Designing a small binder for choline-binding protein F

An exposed beta strand poses a particular chemical problem. Its backbone offers hydrogen bonds to a partner in the right position, while the side chains around it mix greasy patches with charges that are costly to remove from water. The target here, a point mutant of streptococcal choline-binding protein F, presented such a site to a 92-residue minibinder.

Target sequence: MAVGELARGWVKDSPLTYDEEKLKAAPWYYLDPTTGIMQTGWQFLGNRWYYLHSSGAMATGWYKEGSTWYYLDAENGDMRTGWQYLGNKWYYLRSSGAMATGWYQEGSTWYYLNASNGDMKTGWFQVNGNWYYAYDSGALAVNTTVGGYYLNYNGEWVK

Starting binder: MSLSLILIVHIGKDGKVSKVILRASRGGKVLEVTVNSNDYKDIVSREEVKELIKEFGLDEEDLAKKLKYAMKAAEKKGTNIVIFRKKSESSQ

Structure prediction before any mutation:
Amino acid sequence: MAVGELARGWVKDSPLTYDEEKLKAAPWYYLDPTTGIMQTGWQFLGNRWYYLHSSGAMATGWYKEGSTWYYLDAENGDMRTGWQYLGNKWYYLRSSGAMATGWYQEGSTWYYLNASNGDMKTGWFQVNGNWYYAYDSGALAVNTTVGGYYLNYNGEWVK
Amino acid sequence: MSLSLILIVHIGKDGKVSKVILRASRGGKVLEVTVNSNDYKDIVSREEVKELIKEFGLDEEDLAKKLKYAMKAAEKKGTNIVIFRKKSESSQ
Repeated sequence: MAVGELARGWVKDSPLTYDEEKLKAAPWYYLDPTTGIMQTGWQFLGNRWYYLHSSGAMATGWYKEGSTWYYLDAENGDMRTGWQYLGNKWYYLRSSGAMATGWYQEGSTWYYLNASNGDMKTGWFQVNGNWYYAYDSGALAVNTTVGGYYLNYNGEWVK
Repeated sequence: MSLSLILIVHIGKDGKVSKVILRASRGGKVLEVTVNSNDYKDIVSREEVKELIKEFGLDEEDLAKKLKYAMKAAEKKGTNIVIFRKKSESSQ
């Protein structure tokens, strides 16, 4: 009863004396509630996705798998989706959790997410030799003039 | 010989803390207390918890802070959690 019940589900090791930094830094583990077996890899728990490293430790922050970046909440570790403001930059995480790069359309609005780092572009920027403008919201300017420069229906500056 | 302290936080069907189990041991001495409360200040004020604190030389304020953390974490994860003291090299 006590030992088996005590070593199931989400577990965290901590120092005896309270130390907020050490307690927060200690890794979370997930032990199968029925078997007690330490879980690894992607886990869907409580309607949230988590990634557990091969050591069993729950991942937090930016995590790269293959060529794909994910963001796991810095404290709880759940996979984030949608628009995220991180390190003074905007990112878009698809419903899969995958960080978007390049052109992204939301409704009738286009955004450009840096091809390398995924951060949302604002102001004037160049993609494949074409100039574009994004407002501070990240929304691409189309069929309009910005600062005397005409941007066509694709957002391309027409000299 | 080393002190063991284990905190278990249970989450009820409403997604809130329903009870906390505290288990402390040193050598052959073991005390385990269950408190049906979601208020860490109430938990540390209970006579059975004060007895556990006294028997094992725990710090009441440290325990309260750990309980506060544990309860918040359990609610965020939406399920039961366990926080325990990391065991040092027990037989090395």

All structures and outcomes here were predicted by a model, and none was checked by experiment. The starting binder laid its fourth strand along the target's Trp10 to Ser14, and its third helix across the target's Leu16, Tyr18, Leu23 and Trp28. Each round made one edit to the parent, meaning the best design up to that point.

For the first edit, K77L, the model expected binding to fall sharply. Lys77, in the third helix, had rested against the target's Trp10 and Trp28 and hydrogen-bonded to the backbone of Asn76. With leucine, no reliable placement of the binder emerged. Lysine offers a long hydrocarbon stem and a charged tip, and the site may have needed both.

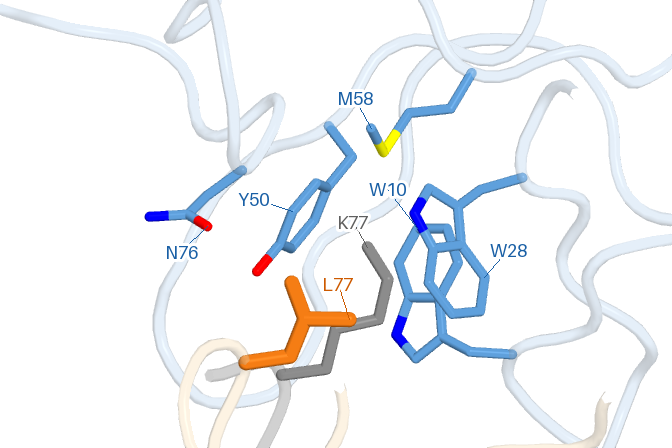
K77L near the target's Trp10, Trp28 and Asn76, with the old side chain gray, the new one orange and target residues blue. Dashes in these pictures mark polar contacts in a single prediction; the discussion ignores those that don't recur across predictions.

The I6E variant was predicted to bind better and became the parent. This first-strand position traded contact with the target's Leu6 for contact with Ala2. Elsewhere, the binder's Ile83 reached Trp28, and its Lys76 gave up a salt bridge with Glu75 for a backbone hydrogen bond to Arg48 and contact with Asn76. The benefit may therefore have been indirect.

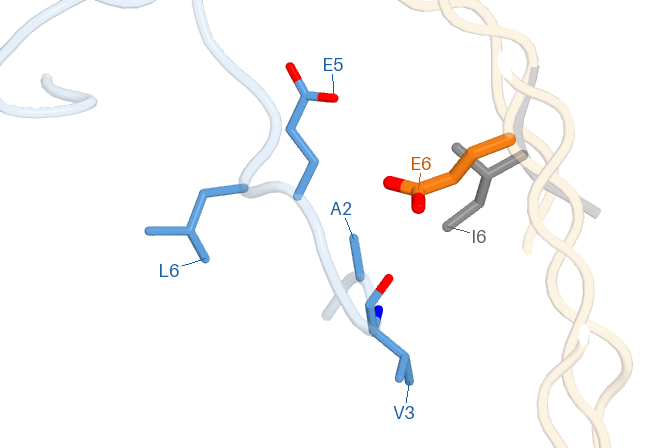
I6E beside the target's Ala2, Val3, Glu5 and Leu6.

Relative to that parent, L58F probably bound about the same, in the model's estimate, and was not kept. Leucine and phenylalanine at this loop position both only grazed the target's Leu16, so the larger ring apparently found little extra surface to cover.

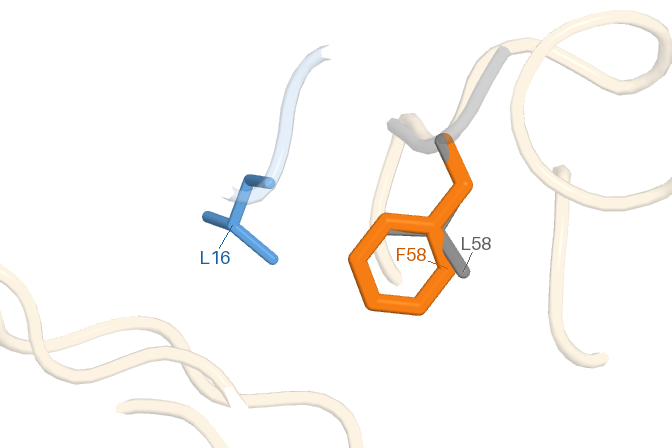
L58F near the target's Leu16.

When A73L was introduced, predicted binding weakened, and the edit was dropped. Ala73, in the third helix, sat against the target's Trp28. Leucine kept that contact and added Lys12, but the binder's Lys76 lost Arg48 and Asn76 and returned to Glu75. The extra bulk may have nudged the helix out of place.

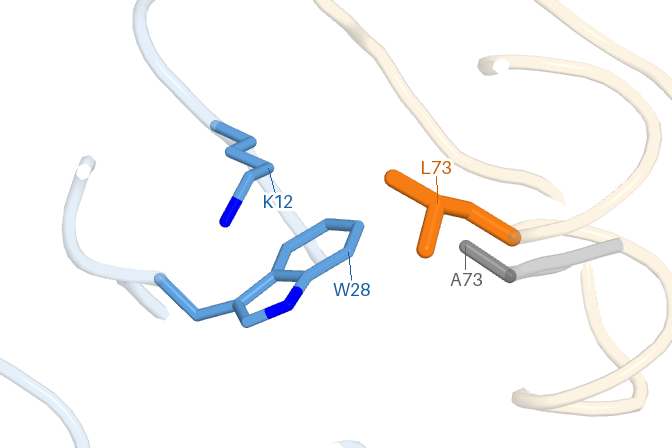
A73L beside the target's Lys12 and Trp28.

For F84A, the model expected binding to hold, and the parent stayed. In the fourth strand, Phe84 had touched the target's Met1, Val11, Lys12 and Asp13. Alanine gave up that packing but retained the backbone hydrogen bonds to Lys12 and Ser14, suggesting that the backbone mattered more than the ring in this arrangement.

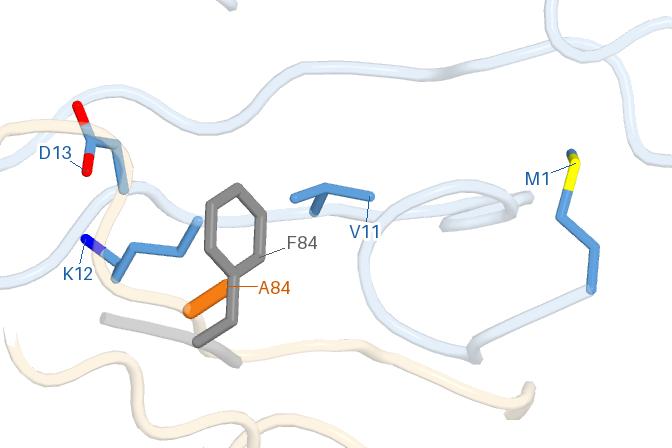
F84A with the target's Met1, Val11, Lys12 and Asp13.

The I81P variant was a predicted improvement and was carried forward. Ile81, in the loop before the fourth strand, had lain against the target's Trp10 and Trp28. Proline instead touched Arg8 and formed a backbone hydrogen bond with Trp10, and the binder shifted. Its Val82 gave up backbone bonds to Trp10 and Lys12 and took over the packing against both tryptophans. The strand seemed to have slipped by one residue, perhaps because proline's rigid ring favored the new register.

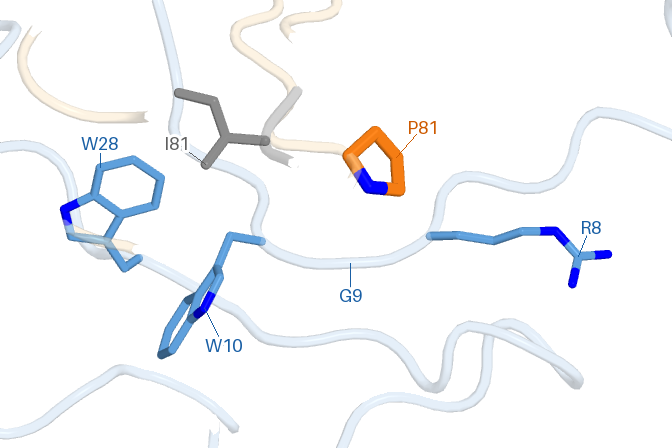
I81P with the target's Arg8, Gly9, Trp10 and Trp28.

Compared with the new parent, L3M probably made no difference to modelled binding and was set aside. Both flexible, hydrophobic side chains reached the target's Leu16 from this loop near the binder's N-terminus.

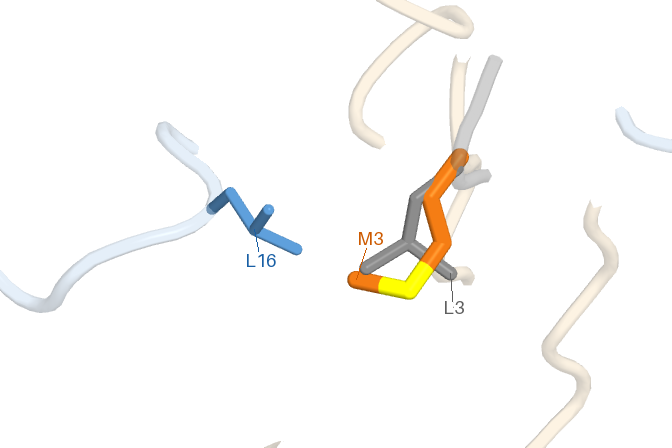
L3M next to the target's Leu16.

With F84Q, predicted binding weakened, and phenylalanine stayed. Since the shift, Phe84 had been lying against the target's Lys12 and Trp28. Glutamine made no lasting contact, and the binder settled in a different position. Alanine had been tolerated before the shift, so either the ring had become more important or a polar amide suited this spot poorly.

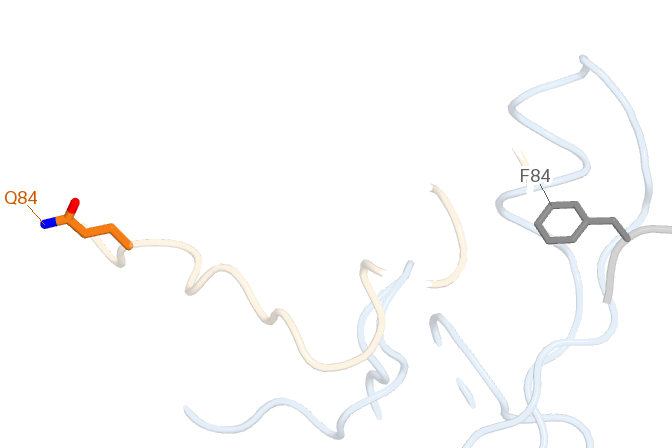
F84Q, with the old binder superimposed on the new pose and no target residue near enough to draw.

For Y69W, the model expected little change in binding, and the edit was not adopted. Tyr69, in the third helix, touched the target's Lys12 and Leu23. Tryptophan kept both and extended to Lys24, but either aromatic ring seemed sufficient.

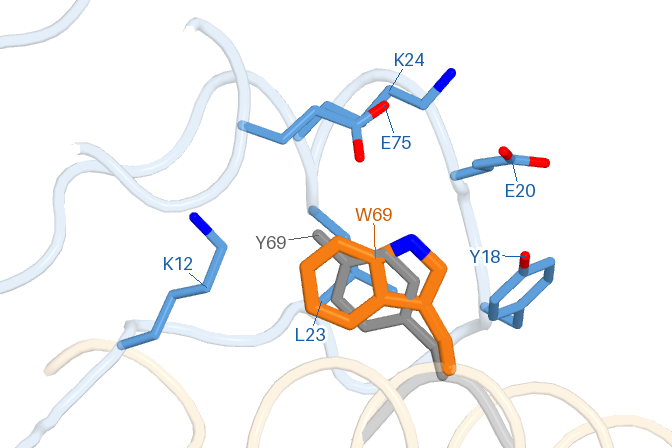
Y69W among the target's Lys12, Tyr18, Leu23 and Lys24.

The K77A variant was predicted to bind far worse and was discarded. Removing the lysine's contacts with the target's Trp10, Trp28 and Asn76 left the model unable to settle on a bound structure. Since leucine had fared similarly, neither a small nor a large hydrophobe appeared able to replace a side chain that both packed and donated a hydrogen bond.

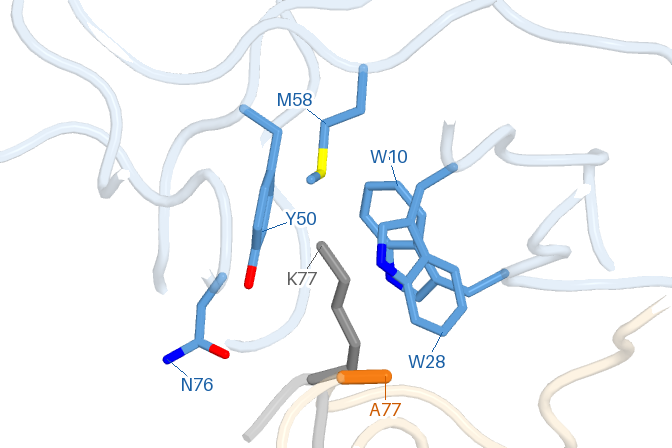
K77A near the target's Trp10, Trp28, Tyr50 and Asn76.

Against the parent, K66L probably left modelled binding where it was, so lysine remained. From the third helix, Lys66 had hydrogen-bonded to the backbone of the target's Pro15 and Leu16 and touched Tyr18. Leucine nestled among Leu16, Tyr18 and Leu23, while the binder's Arg85 gained a salt bridge with Asp13. These gains plausibly offset the lost hydrogen bonds.

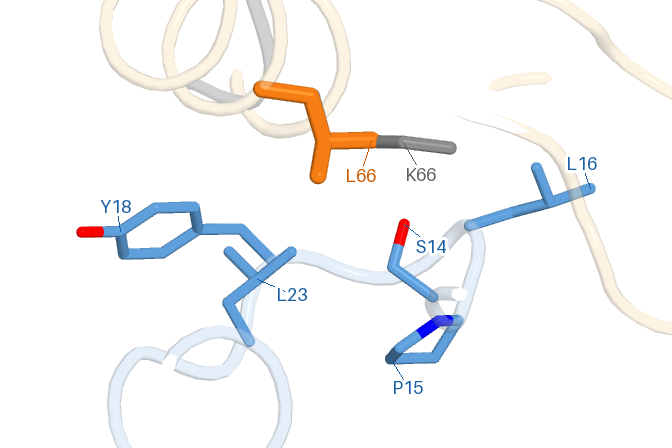
K66L with the target's Pro15, Leu16, Tyr18 and Leu23.

Introducing R23L lowered predicted binding, and it was dropped. Neither side chain at this second-strand position held a stable contact with the target. The binder's Thr79 lost its hydrogen bond to Trp10, but the contacts did not reveal why.

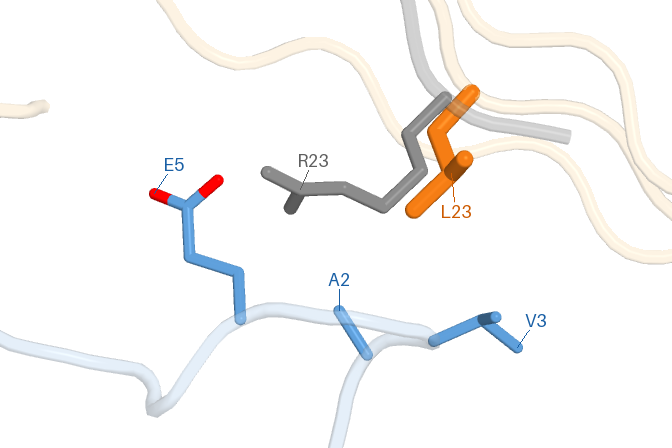
R23L near the target's Ala2, Val3 and Glu5.

For K86F, the model expected binding to rise, and this variant became the parent. Lys86, in the fourth strand, had touched only the target's Leu16, whereas phenylalanine spanned Ser14, Leu16 and Leu23. The binder's Arg85 also formed a salt bridge with Asp13 and its Tyr69 reached Lys24, although some contacts elsewhere were lost. The two target leucines probably suited a nonpolar ring better than a charge.

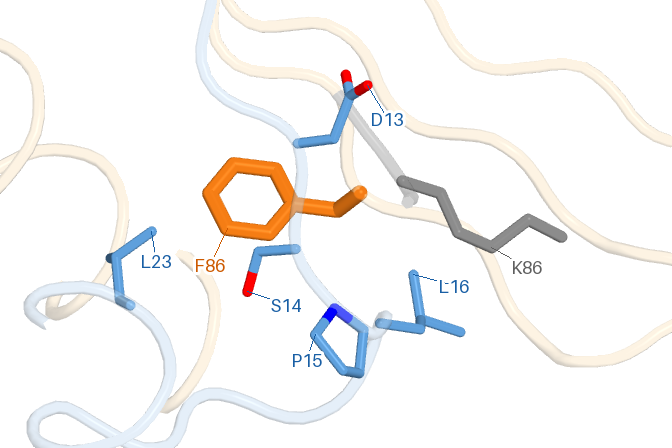
K86F with the target's Ser14, Leu16 and Leu23.

The F86R variant bound less well in the prediction and was not kept. Like the earlier lysine, arginine touched only the target's Leu16, and the gains at the binder's Arg85 and Tyr69 disappeared. This supported the idea that the patch preferred a hydrophobic ring to a long, positively charged side chain.

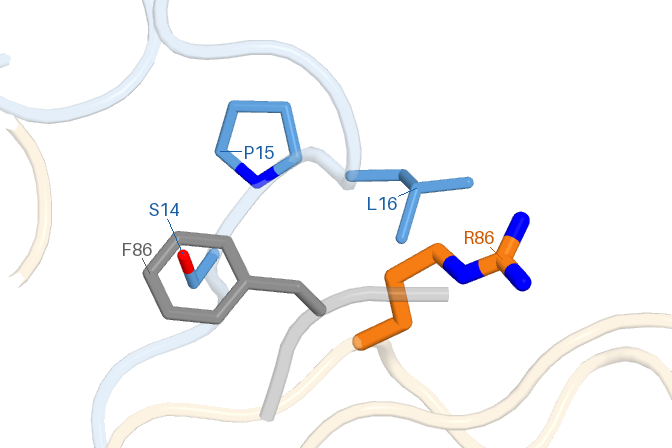
F86R near the target's Ser14, Pro15 and Leu16, with the old binder superimposed on the new pose.

Relative to the parent, R85S probably bound worse, by the model's reckoning, so arginine stayed. Serine preserved the fourth strand's backbone bonds to the target's Lys12 and Ser14, but lost the packing against Val11 and Asp13 and the salt bridge with Asp13. The binder's Thr79 also let go of Trp10. Arginine's reach and charge evidently added something to the backbone pairing.

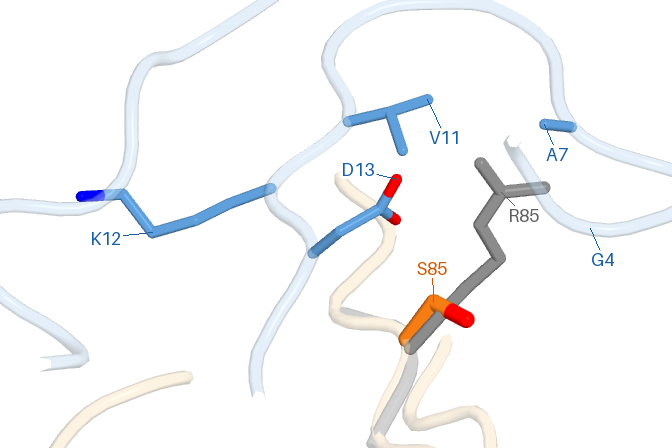
R85S with the target's Val11, Lys12 and Asp13.

When K87L was introduced, predicted binding was essentially unchanged, and the parent stood. Both residues at this fourth-strand position met the target's Ser14 and Leu16 through backbone hydrogen bonds, which likely made the side chain a minor concern.

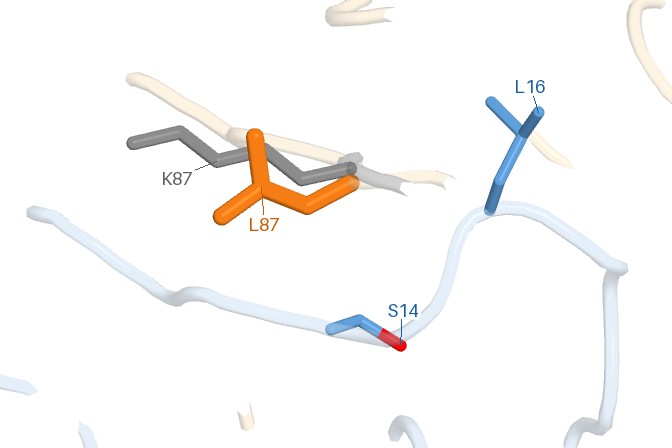
K87L beside the target's Ser14 and Leu16.

For V82W, the model expected a steep fall in binding, and the edit was discarded. Tryptophan still touched the target's Trp10 and Trp28, as valine had. However, the binder's Ala73 lost Trp28, its Lys77 lost Trp10, and its Lys76 lost the bond to Arg48. Despite new contacts elsewhere, the large ring seemed to have crowded the helix away from the tryptophans.

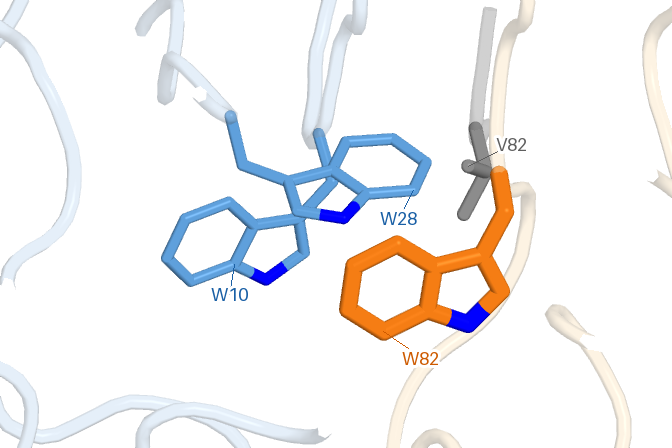
V82W against the target's Trp10 and Trp28.

The best design overall carried I6E, I81P and K86F. It was predicted to bind far better than the starting binder, with a confidently modelled interface.

Final binder: MSLSLELIVHIGKDGKVSKVILRASRGGKVLEVTVNSNDYKDIVSREEVKELIKEFGLDEEDLAKKLKYAMKAAEKKGTNPVIFRFKSESSQ

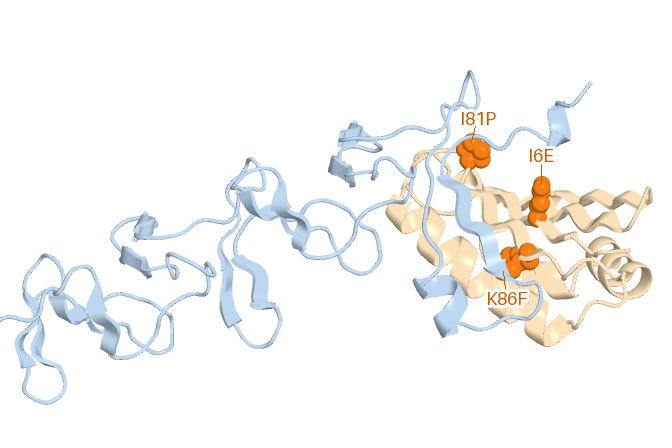
The final complex, with the target pale blue, the binder pale orange and the side chains changed from the start shown as orange spheres.

The predictions favored a binder that paired its backbone with the target from Trp10 to Leu16, through binder positions 81, 83, 85 and 87, with proline leading into the strand. Around the target's Trp10 and Trp28, they favored lysine at binder position 77, compact side chains at 73 and 82, and phenylalanine over glutamine at 84. Further along, they favored arginine at 85 facing the target's Asp13 and a hydrophobic ring at 86 over its Leu16 and Leu23.

Away from that core, the model preferred glutamate at binder position 6 and arginine at 23 for less clear reasons, and tolerated the swaps tried at 3, 58, 66, 69 and 87. The changes it advised against were replacing Lys77 with a hydrophobe, adding bulk at 73 or 82, shortening Arg85 and placing a positive charge at 86.